The target is an MmcQ/YjbR family DNA-binding protein.

Target sequence: MTADELREFCLSLLEAGEEFPFGPETSVFKVGGKIFAISRLEAEPLGVSLKIDPVLGEQLRGSYDSVGLAYHLNKKHWVTVTFGGDAEDELVRGLLEDSHDLVRPKRRRGRGQPEAAG

Starting binder sequence: HFSPAERAVLLRAAKVYMASPAGPREAALQTRRKLGLSEGEFAMFLRVKASDLQDEILDEVARLSQ

Structure prediction before any mutation:
Amino acid sequence: MTADELREFCLSLLEAGEEFPFGPETSVFKVGGKIFAISRLEAEPLGVSLKIDPVLGEQLRGSYDSVGLAYHLNKKHWVTVTFGGDAEDELVRGLLEDSHDLVRPKRRRGRGQPEAAG
Amino acid sequence: HFSPAERAVLLRAAKVYMASPAGPREAALQTRRKLGLSEGEFAMFLRVKASDLQDEILDEVARLSQ
């Protein structure tokens, strides 16, 4: 996956945006005011940091050489994936979708109806 | 549970810390030096950096960058 493909994929997710709060070389992808991915898109090798369920993160770090601890981030909730290694692009796309879903604003099921809730 | 002054320190520190290409320990020391953090301010920053509260601070920095 190229840097342009990574950027385009992150921005294709519902309501996703890109900002540069830590400097122009670091893309921060967010939804609903919360960060779901961080990447230095000009870095070699290309990588991306994303939020993850802590149990799954530990399992992936144990299973893939290209899944490691995240740069400066809470190691419990973040992993960094390096492209071009043993984690396939399709796995990384799924992880980015999951990260986006973890942080996006949630509404009650049924949009407006119900009640699920009081 | 941070005062406005404490929150301002945390936001500035997170921005400097995350921008550093150094490893975590050196980046934290660079942050203290660049911002002139007092001993108490630096201790607060280190506690937040090591906790789940880091994500709240980073999310706020990203929202303010607009």

All structures and effects of sequence changes described here are computed predictions, not measurements.

## Trial 1: P24E

What does P24E, in the binder's second helix, do to binding? Predicted binding is stronger. Pro24 only rests against target His72, whereas Glu24 also hydrogen-bonds to that residue's backbone and forms a salt bridge with target Lys75. These added polar contacts probably explain the gain, and Glu24 enters the working design.

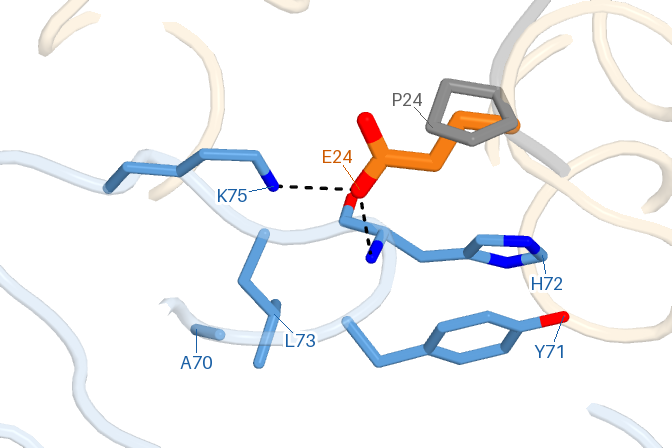
P24E, with the old side chain gray, the new one orange, and target residues including His72 and Lys75 blue. The close-ups each come from a single predicted structure, whose polar contacts are dashed; the text counts only contacts that most of the models share.

## Trial 2: E24A/Q54D

How does the binder fare with E24A/Q54D? Computed binding drops sharply, and no reliable pose emerges. Alanine cannot keep the salt bridge to target Lys75. In helix 4, aspartate may be too short to replace Gln54, which hydrogen-bonds to the backbone of target His72 and Asn74. Either loss could be responsible.

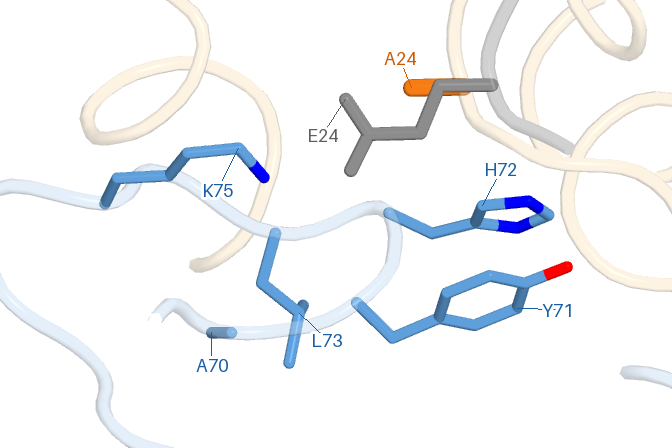
E24A laid onto the earlier pose, near target His72 and Lys75.

## Trial 3: E24V/S65Y

What happens with E24V/S65Y? The pair is expected to reduce affinity greatly, and the binder's placement becomes uncertain. Valine has no charge to offer target Lys75, while tyrosine adds bulk where the small Ser65 meets target Pro21. Their effects cannot be separated.

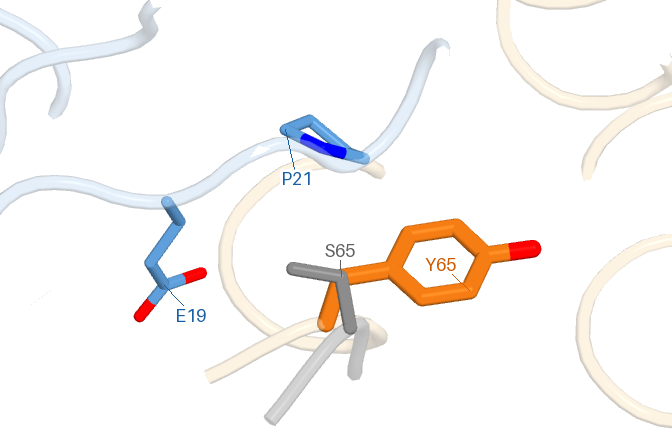
S65Y beside target Glu19 and Pro21.

## Trial 4: G23M/D52L/V61A

Does G23M/D52L/V61A help or hurt? It is expected to hurt badly, leaving no dependable pose. Leucine cannot reproduce the hydrogen bonds from binder Asp52 to target Asn74 and His77, and alanine offers target Phe22 less surface than Val61 does. Replacing Gly23 may also restrict a binder loop.

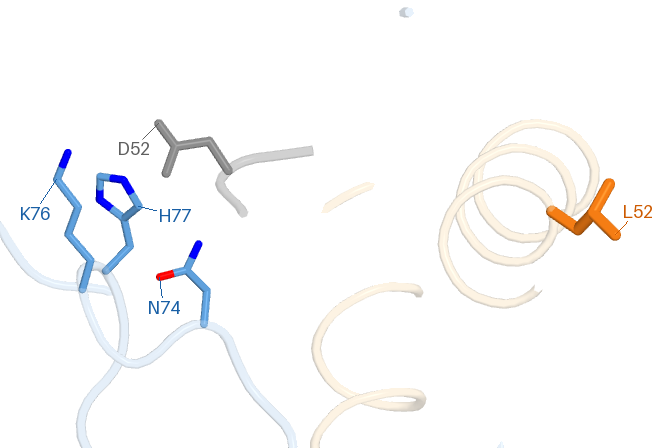
D52L superimposed on the earlier pose, with target Asn74, Lys76 and His77.

## Trial 5: Y17H/D52H

What about two histidines, Y17H/D52H? Predicted binding is far weaker, and the new contacts cannot be established. In binder helix 1, Tyr17 lies against target His72, which a smaller ring may cover less well. Histidine at 52 also gives up the carboxylate facing target Asn74 and His77.

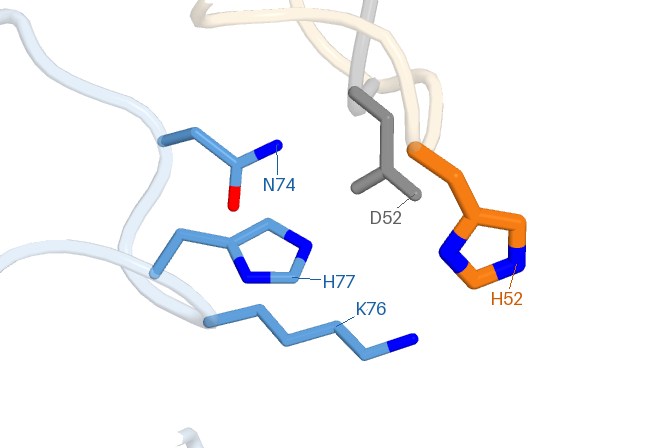
D52H on the earlier pose, beside target Asn74 and His77.

## Trial 6: S20V/D55H

How does the complex respond to S20V/D55H? The pair is predicted to destabilize it severely, with no clear bound arrangement. Binder Ser20 only grazes the target, but Asp55 pairs with target Lys51 and hydrogen-bonds to target Trp78. Losing that acid is the likelier cause, though it is not tested alone.

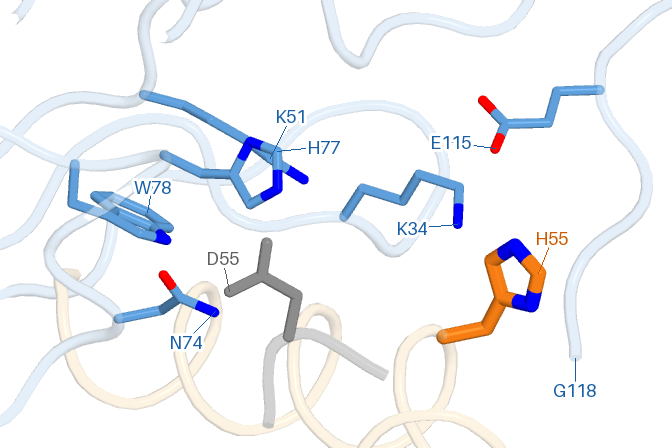
D55H placed on the earlier pose, near target Lys51 and Trp78.

## Trial 7: Q54E/Q66H

Which way does Q54E/Q66H move binding? Computed binding goes down. Glu54 keeps the hydrogen bond to the backbone of target Asn74 but loses contact with target His72 and Leu73, perhaps because glutamate lacks glutamine's hydrogen-bond donor. Binder Asp52 also loses its bond to Asn74. Either residue at position 66 merely brushes target Glu19.

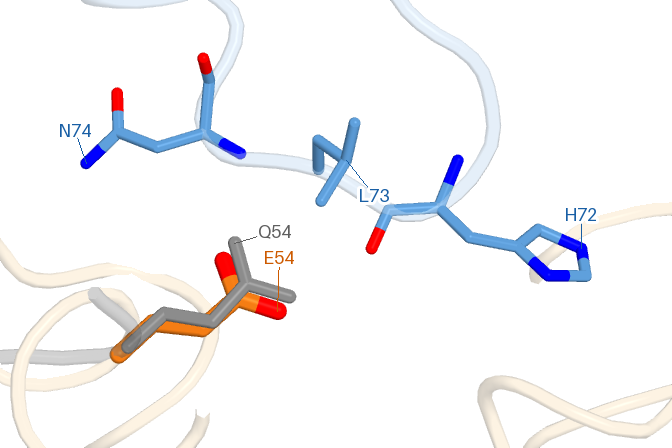
Q54E with target His72, Leu73 and Asn74.

## Trial 8: M18L/A50D/L58Y

What follows from M18L/A50D/L58Y? The combination is expected to enhance affinity, and all three replacements join the working design. Leu18 keeps methionine's contacts with target Phe22, His72 and Leu73, while Asp50 makes no lasting contact. Tyr58 retains leucine's packing on Phe22, reaches Leu73 and hydrogen-bonds to the His72 backbone.

That extra reach may outweigh the polar contacts lost by binder Ser51, Asp52 and Asp55, but no single replacement can take the credit.

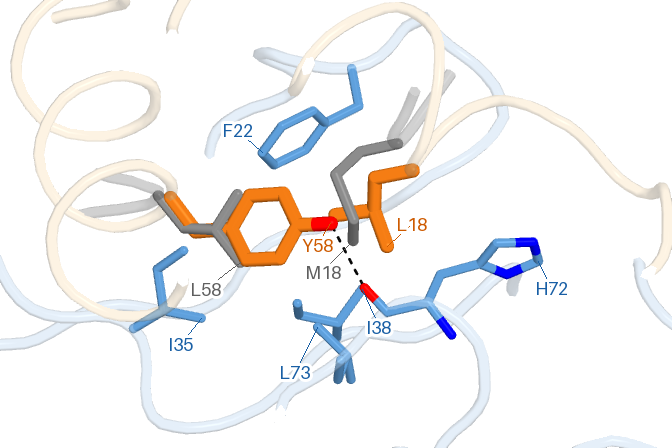
M18L/L58Y among target Phe22, His72 and Leu73.

## Trial 9: Q54Y

What does Q54Y do on its own? Predicted binding is much weaker, with no trustworthy pose. Binder Gln54 no longer has a steady target contact, so lost contacts do not explain this. A second tyrosine may instead crowd binder Tyr58, one helical turn away.

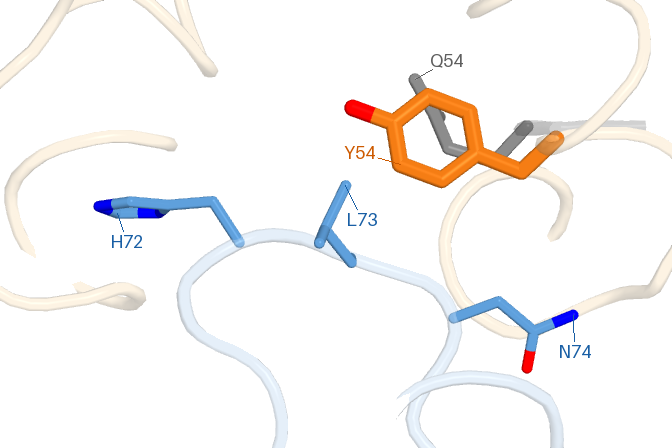
Q54Y near target His72, Leu73 and Asn74.

## Trial 10: E24M/Y58M/Q66R

How does E24M/Y58M/Q66R compare with the working design? Computed binding falls steeply. Met24 still touches target His72, and Met58 packs against target Ile35, Leu73 and Trp78. However, both positions lose their hydrogen bonds to the His72 backbone, and the salt bridge to target Lys75 disappears. Arg66 stays peripheral. The new packing and the hydrogen bonds regained elsewhere apparently cannot compensate.

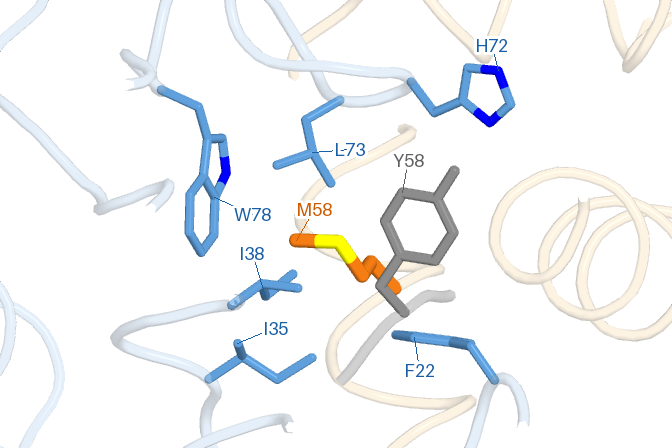
Y58M among target Phe22, Ile35, Leu73 and Trp78.

## Trial 11: A22Y/Y58S/A62M

What is the effect of A22Y/Y58S/A62M? It is predicted to destabilize the complex greatly, leaving the pose unresolved. Binder Ala22 and Ala62 sit close enough for backbone hydrogen bonds to target His72 and Lys30, respectively, so larger residues may not fit. Ser58 also removes the ring that covers target Phe22 and Leu73.

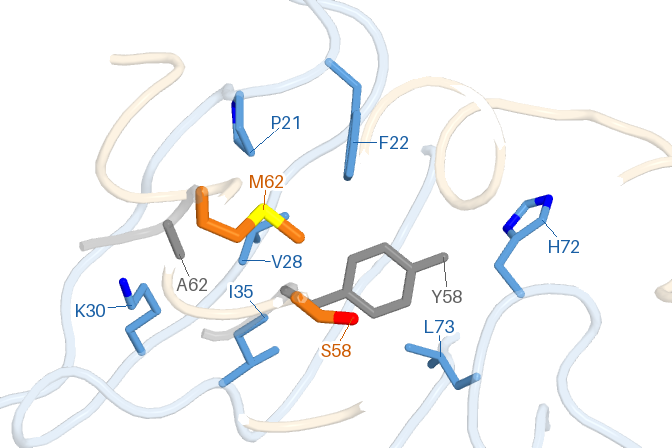
Y58S/A62M with target Phe22, Lys30, Ile35 and Leu73.

## Trial 12: D52Y

Does the loop replacement D52Y change anything? It is expected to reduce affinity. Asp52 only skims the target at this stage, whereas Tyr52 packs against and hydrogen-bonds to target His77, and binder Asp55 regains its salt bridge. The contacts therefore do not explain the decline, though losing negative charge near target Lys76 might.

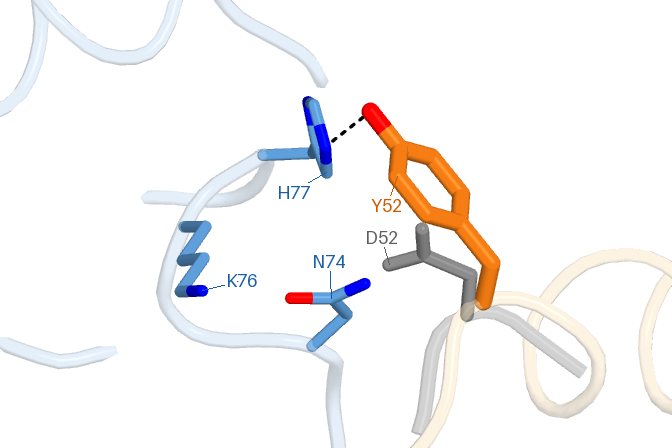
D52Y beside target Asn74, Lys76 and His77.

## Trial 13: E24P/Y58L

What if E24P/Y58L restores two starting residues? Predicted binding weakens greatly, and the binder cannot be placed with confidence. Glu24 and Tyr58 both hydrogen-bond to the backbone of target His72. Nonpolar side chains can neither do that nor pair with target Lys75, which may leave this target loop poorly held.

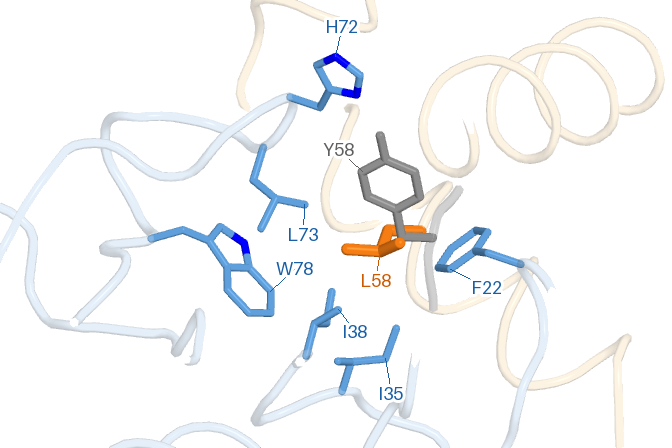
Y58L near target Phe22, His72 and Leu73.

## Trial 14: L18M/E24D

Where does L18M/E24D leave the binder? Computed binding is about the same, and the working design stays as it is. Asp24 preserves the bond to the target's His72 backbone and the salt bridge to its Lys75, suggesting that charge matters more than length. Met18 still packs against target Phe22 and Leu73, trading His72 for Ile38.

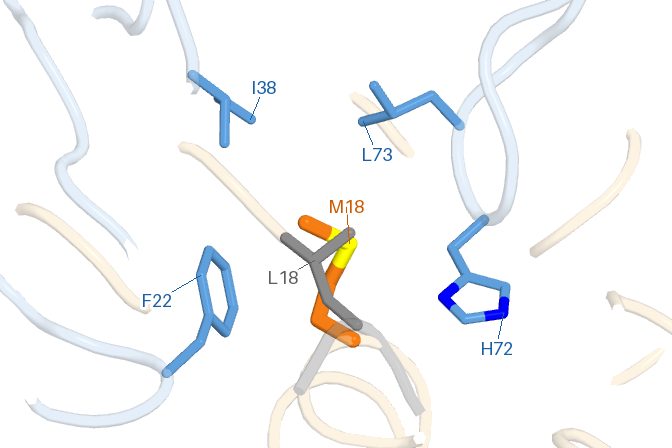
L18M with target Phe22, Ile38, His72 and Leu73.

## Trial 15: Y17R

What comes of Y17R alone? This replacement is expected to hurt severely, and no convincing pose remains. Binder Tyr17 lays an aromatic ring against target His72. Flexible arginine is probably a poor substitute, and its positive charge may be unwelcome near the lysines of that target loop.

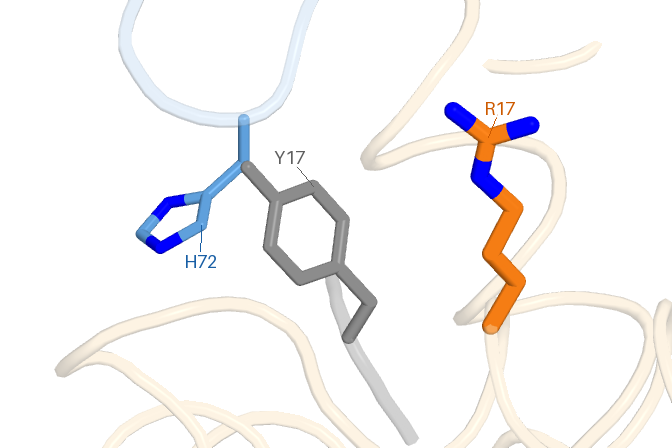
Y17R overlaid on the earlier pose, next to target His72.

## Trial 16: Q54Y/Y58L

How do the replacements Q54Y/Y58L behave together? They are predicted to stabilize the complex, and both enter the working design. Tyr54 takes over the hydrogen bond to the target's His72 backbone and the packing against its Leu73, while Leu58 covers target Phe22. Binder Ser51, Asp52 and Asp55 regain polar contacts with target Asn74, His77 and Lys51, respectively.

This variant differs from trial 9 only at position 58, so Tyr54 appears to need the smaller neighbor.

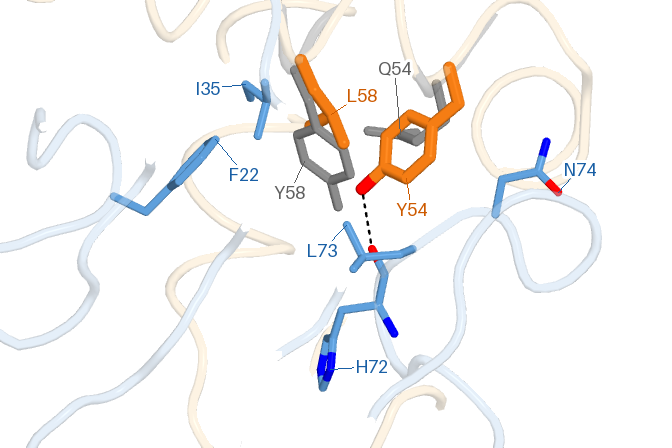
Q54Y/Y58L among target Phe22, His72, Leu73 and Asn74.

## Trial 17: E24P

What does E24P do in this setting? Computed binding goes down a long way. Pro24 touches target Tyr71 but loses glutamate's contacts with target His72 and Lys75. As a lone replacement, it supports the inference from trial 1 that an acid here anchors the binder.

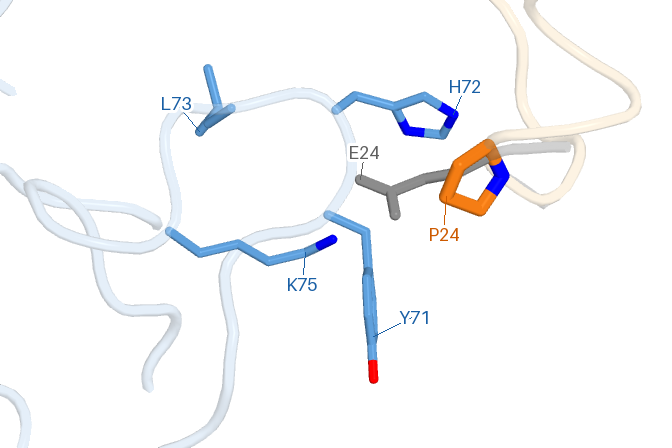
E24P beside target Tyr71, His72 and Lys75.

## Trial 18: Y17E/E24K/L58Y

How does Y17E/E24K/L58Y turn out? A large reduction in affinity is expected, with the pose left uncertain. Each replacement could contribute: Glu17 removes the ring against target His72, Lys24 puts a like charge near target Lys75, and Tyr58 recreates the tyrosine pair of trial 9.

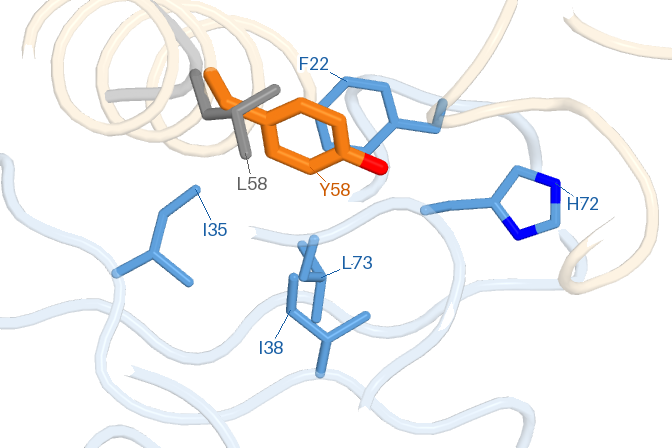
L58Y laid onto the earlier pose, with target Phe22, His72 and Leu73.

## Trial 19: Y17Q/A27P

What happens to binding with Y17Q/A27P? It is predicted to be far weaker, and no reliable arrangement is found. Glutamine lacks the aromatic face that Tyr17 presents to target His72. Binder Ala27 hardly meets the target, but proline there could distort helix 2, so the cause remains ambiguous.

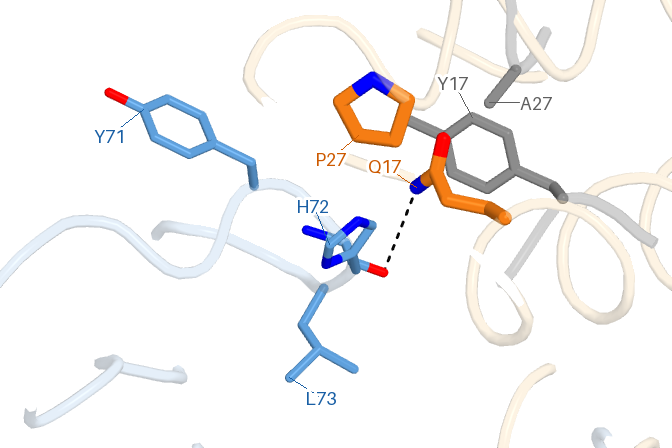
Y17Q/A27P near target Tyr71, His72 and Leu73.

## What this target wants from a binder

The best design is the one from trial 16. It carries M18L/P24E/A50D/Q54Y, has a confidently modelled interface, and is predicted to bind far more strongly than the starting binder.

Final binder sequence: HFSPAERAVLLRAAKVYLASPAGEREAALQTRRKLGLSEGEFAMFLRVKDSDLYDEILDEVARLSQ

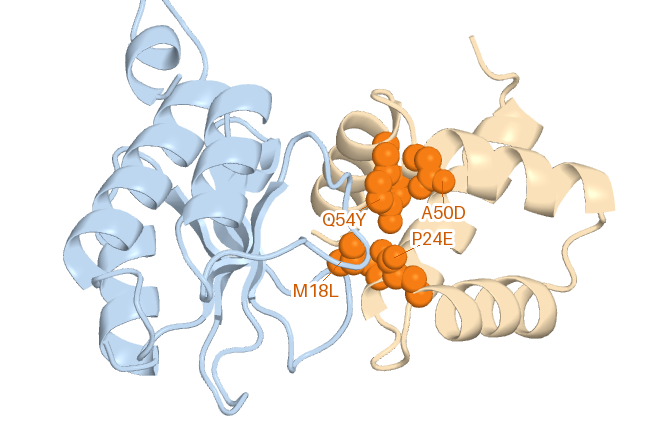
The final complex, with the target pale blue, the binder pale orange, and side chains that differ from the start as orange spheres.

The predictions favor a binder that grips the target loop from Tyr71 to His77 and covers target Phe22. The clearest preferences are an acid at binder position 24, for target His72 and Lys75, and tyrosine at 17, against His72. They also favor one tyrosine reaching the His72 backbone from helix 4, best placed at 54 with leucine at 58. Leucine or methionine at 18 suits the nonpolar patch of target Phe22 and Leu73.

Aspartate is favored at binder position 52, near target His77. Binder Asp55, paired with target Lys51, also looks worth keeping, as do Val61 and the small Ala22 and Ala62, although these are only changed in combination. The predictions argue against nonpolar or positive residues at 24, losing Tyr17, replacing the acids at 52 and 55, and placing tyrosines at both 54 and 58.